Antibody substitutions against a Myxococcales porin

A methionine on one strand of this porin, from a Myxococcales bacterium, lies against a cluster of aromatic side chains from the starting antibody. Around it are small strand residues, a glutamate and a proline-bearing loop.

Target: MTIAGVASGSGTDIPADNWRPTADVGYAVSMGEMRGKINTATVQLKLEYANDVRSSAGTIAIGNTISANGMLDPTTTTDISTLRAYRFWRPVWNIIGDGTNLACCAVGGAVAVFKA

Starting antibody Fv: VH: DVQLQESGPSLVKPSQTLSLTCSVTGDGDDAFFWSWIRKFPGNRLEYMGYVYSWGTEKYNPSLKSRISITRDTSKNQYYLDLNSVTTEDTATYYCANGFNFYWGQGTLVTVSA VL: DIVLTQSPATLSVTPGNSVSLSCRASQSVRGLLHWYQQKSHESPRLLIKYTSILDSGIPSRFRGRGRGTRFRLSINSVETEDFGMYFCQQMTRSLFTFGGGTKLEIK

The predicted pose of the binder on its target:
Amino acid sequence: MTIAGVASGSGTDIPADNWRPTADVGYAVSMGEMRGKINTATVQLKLEYANDVRSSAGTIAIGNTISANGMLDPTTTTDISTLRAYRFWRPVWNIIGDGTNLACCAVGGAVAVFKA
Amino acid sequence: DVQLQESGPSLVKPSQTLSLTCSVTGDGDDAFFWSWIRKFPGNRLEYMGYVYSWGTEKYNPSLKSRISITRDTSKNQYYLDLNSVTTEDTATYYCANGFNFYWGQGTLVTVSA
Amino acid sequence: DIVLTQSPATLSVTPGNSVSLSCRASQSVRGLLHWYQQKSHESPRLLIKYTSILDSGIPSRFRGRGRGTRFRLSINSVETEDFGMYFCQQMTRSLFTFGGGTKLEIK
Repeated sequence: MTIAGVASGSGTDIPADNWRPTADVGYAVSMGEMRGKINTATVQLKLEYANDVRSSAGTIAIGNTISANGMLDPTTTTDISTLRAYRFWRPVWNIIGDGTNLACCAVGGAVAVFKA
Repeated sequence: DVQLQESGPSLVKPSQTLSLTCSVTGDGDDAFFWSWIRKFPGNRLEYMGYVYSWGTEKYNPSLKSRISITRDTSKNQYYLDLNSVTTEDTATYYCANGFNFYWGQGTLVTVSA
Repeated sequence: DIVLTQSPATLSVTPGNSVSLSCRASQSVRGLLHWYQQKSHESPRLLIKYTSILDSGIPSRFRGRGRGTRFRLSINSVETEDFGMYFCQQMTRSLFTFGGGTKLEIK
């Protein structure tokens, strides 16, 4: 899955996949890759959670920050047990520019969630 | 749960192309790596290559000029093509999903004149 | 490539005794190290993921530990069903690789 993002300042969350019902989750692992970076762009995979999909309750960072073209190692485990309090979750890309120039990149990545 | 099943010929002649299919069934929303692994006589395991769900391919350098891994999402299948095989390619071939750790049963392929 | 060296190559044990298997990496794999068991005529079975997390359904007598380049798999009170091959595998951005394996056999 490749997401092309354009950002010039504060982070923007872009959905990476559909909302999923929350199960008995404990931890997540993830991996990501950036290509075609123009200007300063950083991305980070996060999990967004909500009880109503139209009203986000927050996010939790699970991915390593990617600030250069290439692939990072997969993460080790990130505790996501907080998600159990919410009915739905989805992965999102948080994209941050430098505050001055329009920045963009293509990103791909994946997340796996597991019981504790 | 996800199930993977390898299919294809069990005997291939030297210099031919070995072509295998992995069929994926079940509720596998998060198939992140489409990989092929082989086990040689003598119990050595080798990752042949994999394709990440976002399209990036990684192949074992020892196979790079001979290997191709492709996917047909409409059929929920992915494929291995290994060109110009020799008797050294005799092995049990497995398909596997890396992040979710699912493996097929394996299929023995013998390369023999 | 990241080379994983498993030792010993063969380990003979009487059921009921405990054992420890070693896996050493040629460079740091951090916590991205997994352990598989493979019995004759079967697919590899995941035992331990991310160094120390037991996969679902794996008995608690299996235990993984380690970091960086040095990893161990322990089996407390080996049972007859535990005999077979054990492989470590790293999952960094480098090509995934397996160790050469340790054969656990009855003494």

All structures and binding effects here are computed, and none is measured experimentally. H: and L: mark the antibody's heavy and light chains, each numbered sequentially, and unprefixed residues belong to the target. The starting antibody serves as the current lead until a candidate replaces it.

Q: What's the predicted binding verdict on L:Tyr50Phe?

A: Favorable: stronger binding. In CDR-L2, the tyrosine rests against Val29 and Thr77. Phenylalanine keeps both and adds Tyr27 and Phe114, although L:Leu32 and L:Ile53 lose their contacts with loop threonines. Shedding the hydroxyl probably helps the ring settle into this hydrophobic patch. This candidate becomes the current lead.

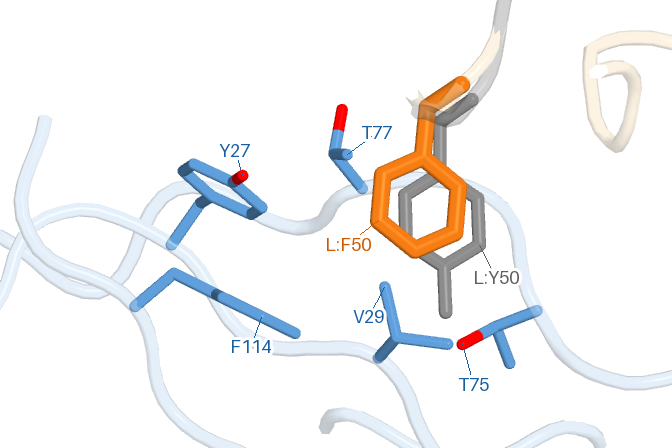
L:Tyr50Phe is shown with the old side chain gray, the new one orange, and target residues including Tyr27, Val29 and Phe114 blue. The close-ups each come from a single predicted structure, whose polar contacts are dashed; the text goes by what most predictions agree on, which may be fewer bonds.

Q: What is the expected binding outcome of H:Trp54Ser?

A: Probably much diminished binding. The CDR-H2 tryptophan covers Met31 and the Gly108 to Ala110 stretch while hydrogen bonding to Glu33. Glycines leave a flat surface that suits a broad ring, and serine is presumably too small to cover it. The variant cannot be placed reliably on the target.

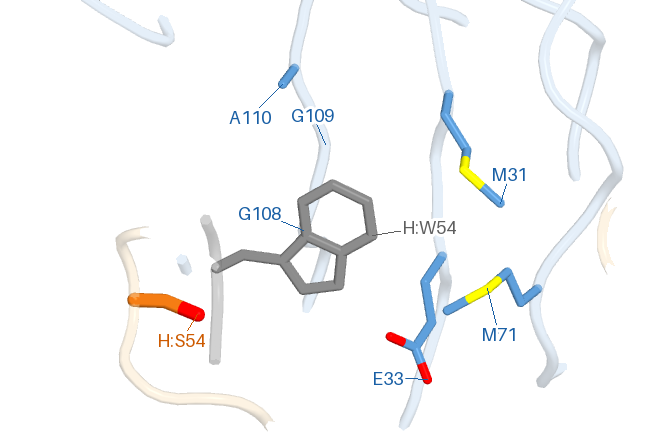
H:Trp54Ser is laid onto the lead's pose beside Met31, Glu33 and Gly109.

Q: Might H:Phe32Ile + H:Trp54Asp + H:Thr56Ser be expected to bind more poorly?

A: Yes, far poorer binding is expected. In the lead, H:Phe32 of CDR-H1 touches Ser30, Met31, Ala110 and Val111, and H:Thr56 hydrogen bonds to Glu33 and Arg35. The new contacts are uncertain. Replacing tryptophan with an acid beside Glu33 is a plausible cost, but its share cannot be separated.

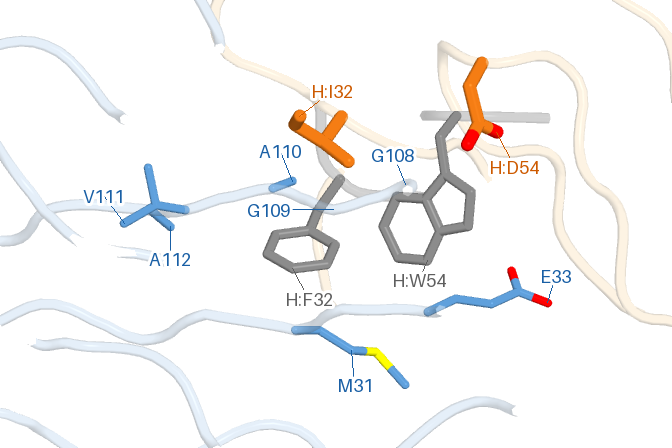
H:Phe32Ile + H:Trp54Asp are overlaid on the lead's pose near Met31, Glu33 and Ala110.

Q: Is predicted binding worse or better with H:Asp30Glu + H:Tyr52Leu + H:Ser53Leu?

A: Much worse. H:Tyr52 lies against Met31 and Met71, whereas leucine only grazes Glu33 and Met71. Neither H:Glu30 nor H:Leu53 holds a lasting contact, and the Arg20 salt bridge passes from H:Asp30 to H:Asp29. H:Trp54 also loses Met31 and Ala110, suggesting that the combination loosens CDR-H2.

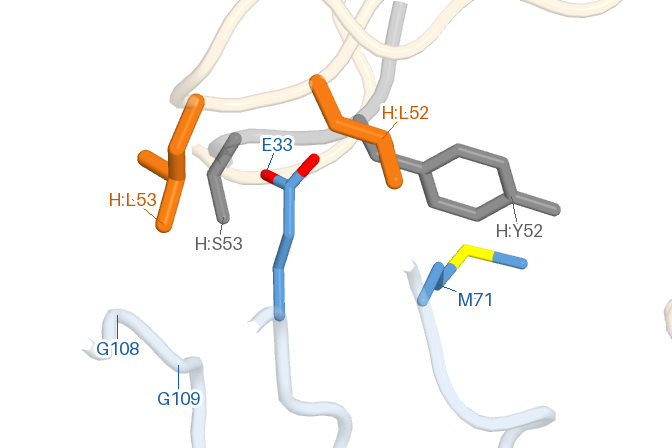
H:Tyr52Leu + H:Ser53Leu appear near Glu33 and Met71, with the old binder laid onto the new pose.

Q: What's the computed binding verdict on H:Phe32Ser + L:Arg30Gly + L:Phe50Asp?

A: Unfavorable: weaker binding. Serine only brushes the strand that H:Phe32 covers at Ala110 and Val111, and glycine gives up a hydrogen bond to the Pro74 backbone. L:Asp50 hydrogen bonds to Thr77 but leaves Tyr27, Val29 and Phe114. The antibody shifts, and H:Trp54 loses its Glu33 hydrogen bond. The new polar contacts apparently do not repay these losses.

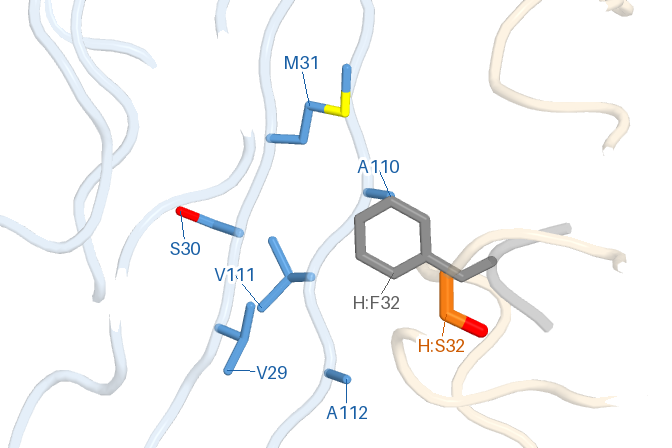
H:Phe32Ser is shown with Met31, Ala110 and Val111.

Q: What is the expected binding outcome of H:Asp29Ile + H:Phe32Tyr + H:Phe99Leu?

A: Probably greatly diminished binding. In the lead, H:Asp29 skims Val113, H:Phe32 sits on the strands, and H:Phe99 of CDR-H3 meets Val29 and Ala112. No dependable arrangement emerges for the variant, so the lost charge, added hydroxyl and missing ring all remain possible causes.

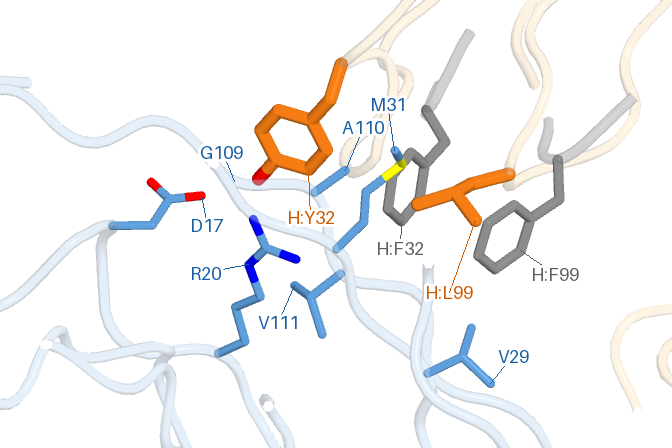
H:Phe32Tyr + H:Phe99Leu are shown with Val29, Met31 and Ala110.

Q: Might H:Asp30Glu + H:Phe99Gly + L:Phe50Leu be expected to bind more poorly?

A: Yes, much poorer binding is expected. The candidate lengthens the acid paired with Arg20 and removes both phenylalanines that touch Val29. Its placement is unresolved, but uncovering that hydrophobic surface is a likely cost.

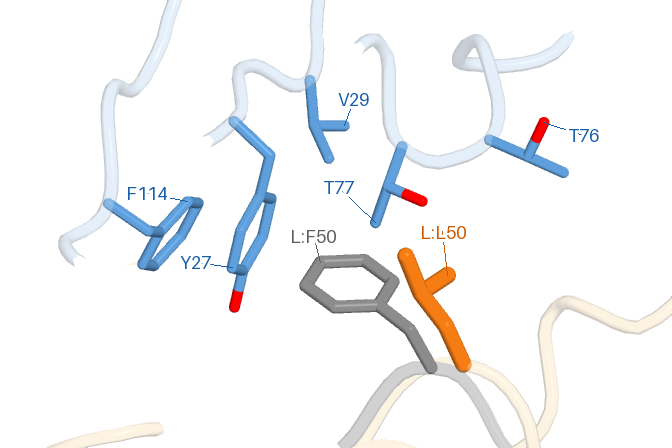
L:Phe50Leu is laid onto the lead's pose beside Tyr27, Val29 and Phe114.

Q: Is modelled binding worse or better with H:Phe32Leu + H:Phe101Asn + L:Gly31Thr?

A: Neither; about unchanged. H:Leu32 keeps Ala110 and Val111 and trades Ser30 and Met31 for Ala112, suggesting that an aliphatic side chain can serve here. H:Asn101 and L:Phe50 let go of Phe114 while L:Lys49 picks it up. L:Thr31, like the glycine, hardly reaches Thr76. The current lead stays.

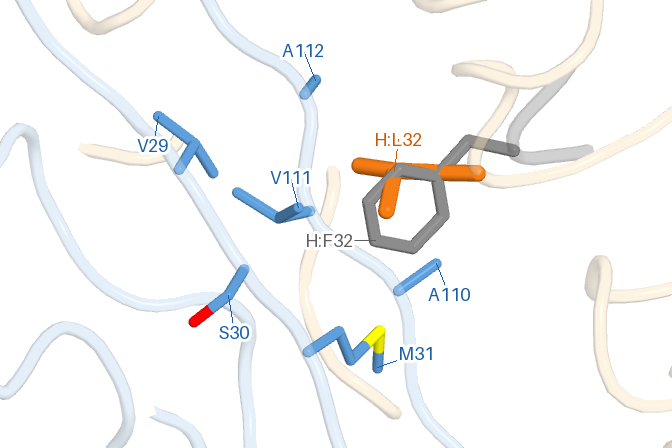
H:Phe32Leu is shown with Ala110, Val111 and Ala112.

Q: What's the predicted binding verdict on H:Phe99Tyr?

A: Indifferent: no real change. Tyrosine retains Val29 and Ala112 and adds Pro74, while L:Arg93 loses Met71. There seems to be room for the hydroxyl but little reward, and the substitution is not kept.

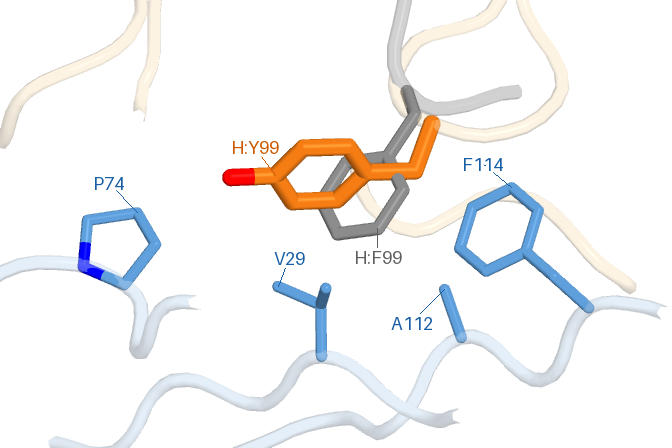
H:Phe99Tyr is shown with Val29, Pro74 and Ala112.

Q: What is the expected binding outcome of H:Phe32Ile + H:Trp54Asp + H:Phe99Leu?

A: Probably sharply diminished binding. Rings that cover Val29, Met31 and the Gly108 to Ala112 strand all give way to smaller side chains, and no trustworthy complex results. Lost packing and repulsion between H:Asp54 and Glu33 could both contribute.

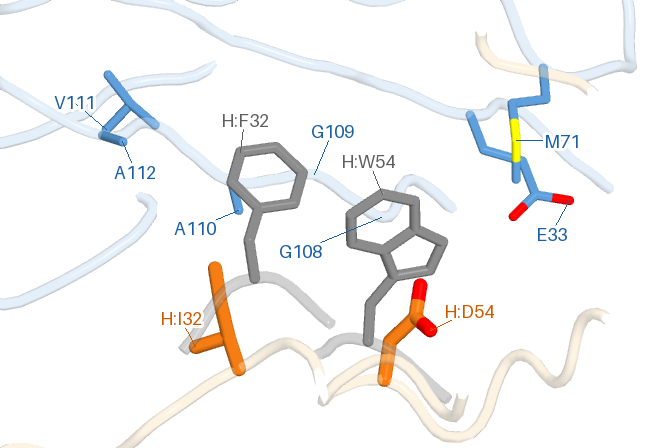
H:Phe32Ile + H:Trp54Asp are overlaid on the lead's pose near Glu33, Gly109 and Val111.

Q: Might H:Tyr52Arg be expected to bind more poorly?

A: Yes, far poorer binding is expected. Arginine keeps Met71 and forms a salt bridge with Glu33, but gives up Met31. The bridge between H:Asp30 and Arg20 also disappears. A ring against the methionines appears to be worth more here than a new charge pair.

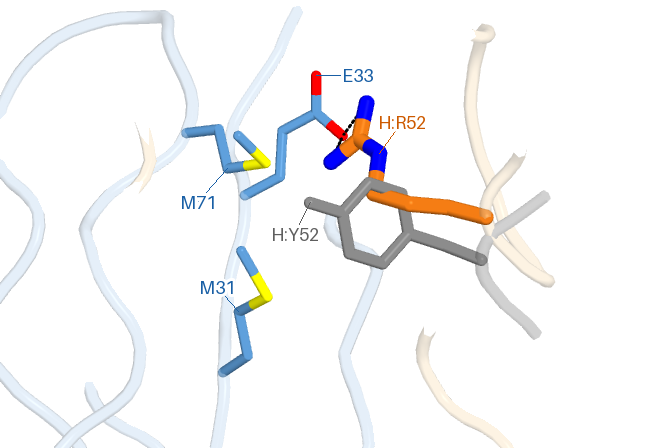
H:Tyr52Arg is shown with Met31, Glu33 and Met71.

Q: Is predicted binding worse or better with L:Met91Val?

A: Much worse. Both side chains at this CDR-L3 position make only glancing contact with Pro74, so the contacts do not explain the drop.

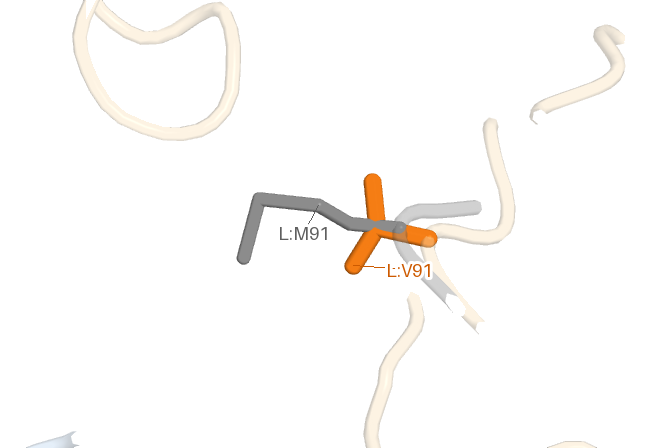
L:Met91Val is shown with no target residue near enough to draw.

Q: What's the computed binding verdict on H:Phe32Met + H:Trp54His + H:Phe99Trp?

A: Unfavorable: far weaker binding. The ring on Val111 becomes a flexible chain, the ring over Gly108 and Gly109 shrinks, and the ring on Ala112 grows. Histidine may cover too little surface, but without a reliable structure the cause stays open.

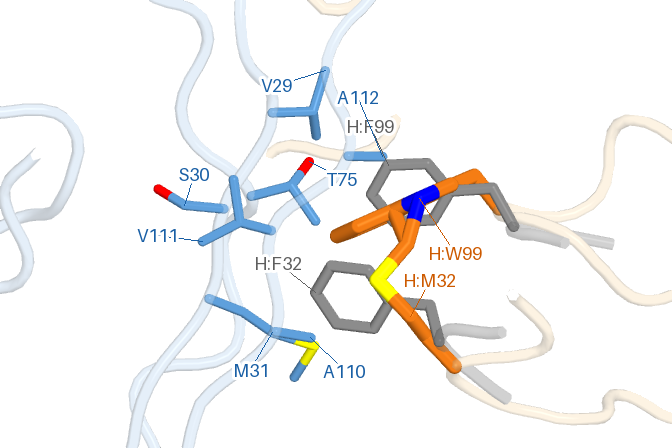
H:Phe99Trp + H:Phe32Met are shown with Val29, Met31 and Ala112.

Q: What is the expected binding outcome of L:Phe50Leu alone?

A: Probably much diminished binding. Leucine loses Tyr27 and Phe114 and only skims Val29 and Thr77. Hydrophobicity alone seems insufficient, and this patch likely needs the reach and flat face of a ring.

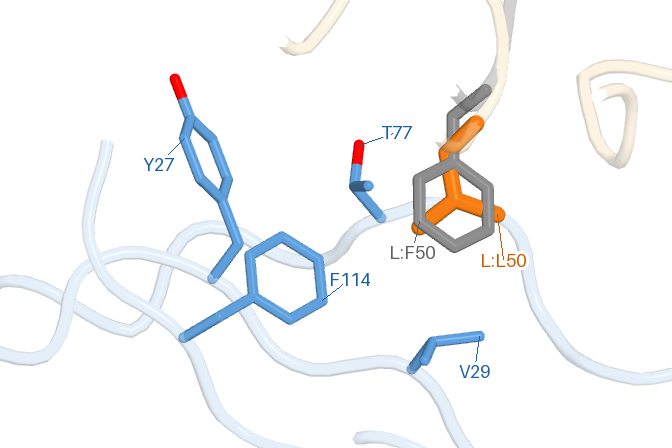
L:Phe50Leu is shown with Tyr27, Val29, Thr77 and Phe114.

Q: Might H:Phe99Trp + L:Arg30His + L:Leu32Asn be expected to bind more poorly?

A: No; it is predicted to bind better. Tryptophan keeps Val29 and Ala112 and extends to Ser30, Met31, Pro74 and Ala110. In CDR-L1, histidine drops the arginine's hydrogen bond to the Pro74 backbone, but L:Asn32 supplies one while still resting on the proline. Broader packing and the relocated bond may both help, though neither is tested alone. This candidate becomes the current lead.

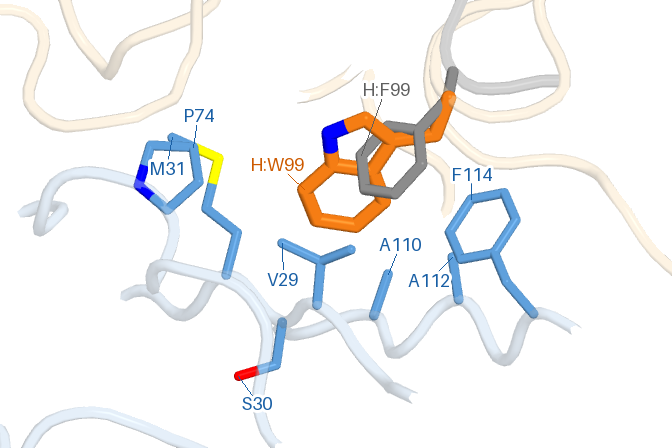
H:Phe99Trp is shown with Val29, Met31, Pro74 and Ala112.

Q: Is modelled binding worse or better with L:Phe50Ser?

A: Far worse. The variant has no well-defined position on the target. A small polar side chain presumably cannot span Tyr27, Val29, Thr77 and Phe114 as phenylalanine does.

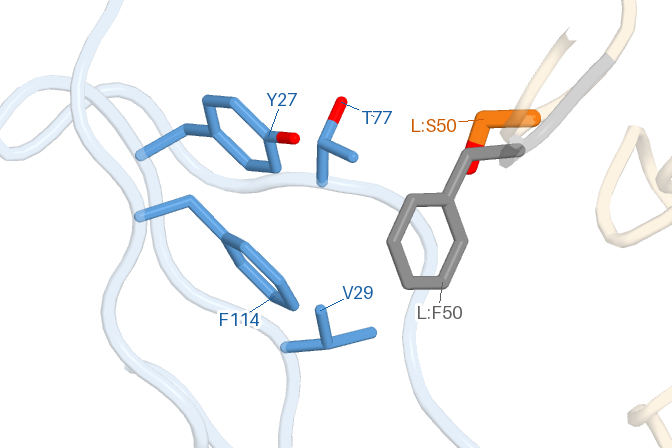
L:Phe50Ser is laid onto the lead's pose beside Tyr27, Val29 and Phe114.

Q: What's the predicted binding verdict on H:Asp29Ile + H:Trp99Phe + L:Asn32Leu?

A: Unfavorable: much weaker binding. In the current lead, H:Asp29 forms a salt bridge with Arg20. This candidate removes that charge, the broad indole and the amide bonded to Pro74, and its own contacts are uncertain. Earlier leads accommodate H:Phe99 and L:Leu32, so the trouble may lie in H:Ile29 or in reverting them without L:Arg30.

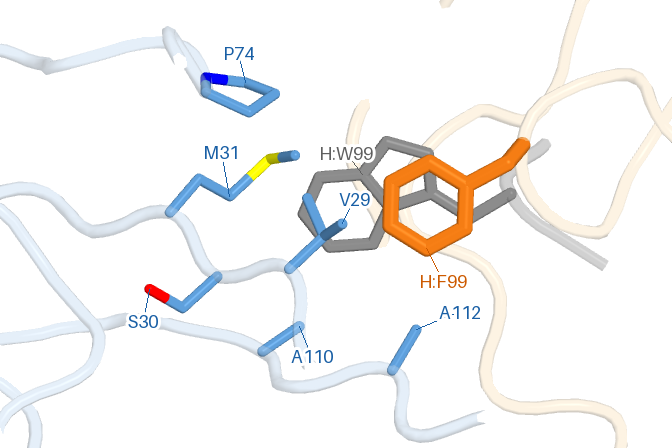
H:Trp99Phe is shown with Val29, Met31 and Pro74.

The best design carries H:Phe99Trp + L:Arg30His + L:Leu32Asn + L:Tyr50Phe. It is predicted to bind far better than the start, with a confidently modelled interface.

Final antibody: VH: DVQLQESGPSLVKPSQTLSLTCSVTGDGDDAFFWSWIRKFPGNRLEYMGYVYSWGTEKYNPSLKSRISITRDTSKNQYYLDLNSVTTEDTATYYCANGWNFYWGQGTLVTVSA VL: DIVLTQSPATLSVTPGNSVSLSCRASQSVHGNLHWYQQKSHESPRLLIKFTSILDSGIPSRFRGRGRGTRFRLSINSVETEDFGMYFCQQMTRSLFTFGGGTKLEIK

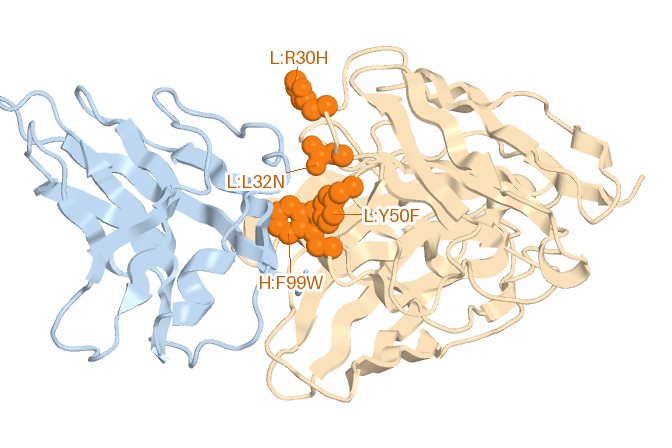
The final complex shows the target in pale blue, the antibody in pale orange, and side chains that differ from the start as orange spheres.

The predictions favor broad aromatic cover of this target's strands: H:Trp54 over Gly108 and Gly109, H:Tyr52 against Met31 and Met71, and L:Phe50 among Tyr27, Val29 and Phe114. They also favor a ring at H:99, best as tryptophan in company with L:His30 and L:Asn32, and a hydrophobic residue at H:32, where leucine is tolerated in one combination. Around this core, the final model pairs H:Asp29 with Arg20, H:Trp54 and H:Thr56 with Glu33, L:Asn32 with the Pro74 backbone, and L:Arg93 with Asp73.

The predictions disfavor shrinking H:Trp54, removing the ring at L:50, exchanging H:Tyr52 for a salt bridge, and replacing L:Met91 with valine, even though that methionine scarcely meets the target.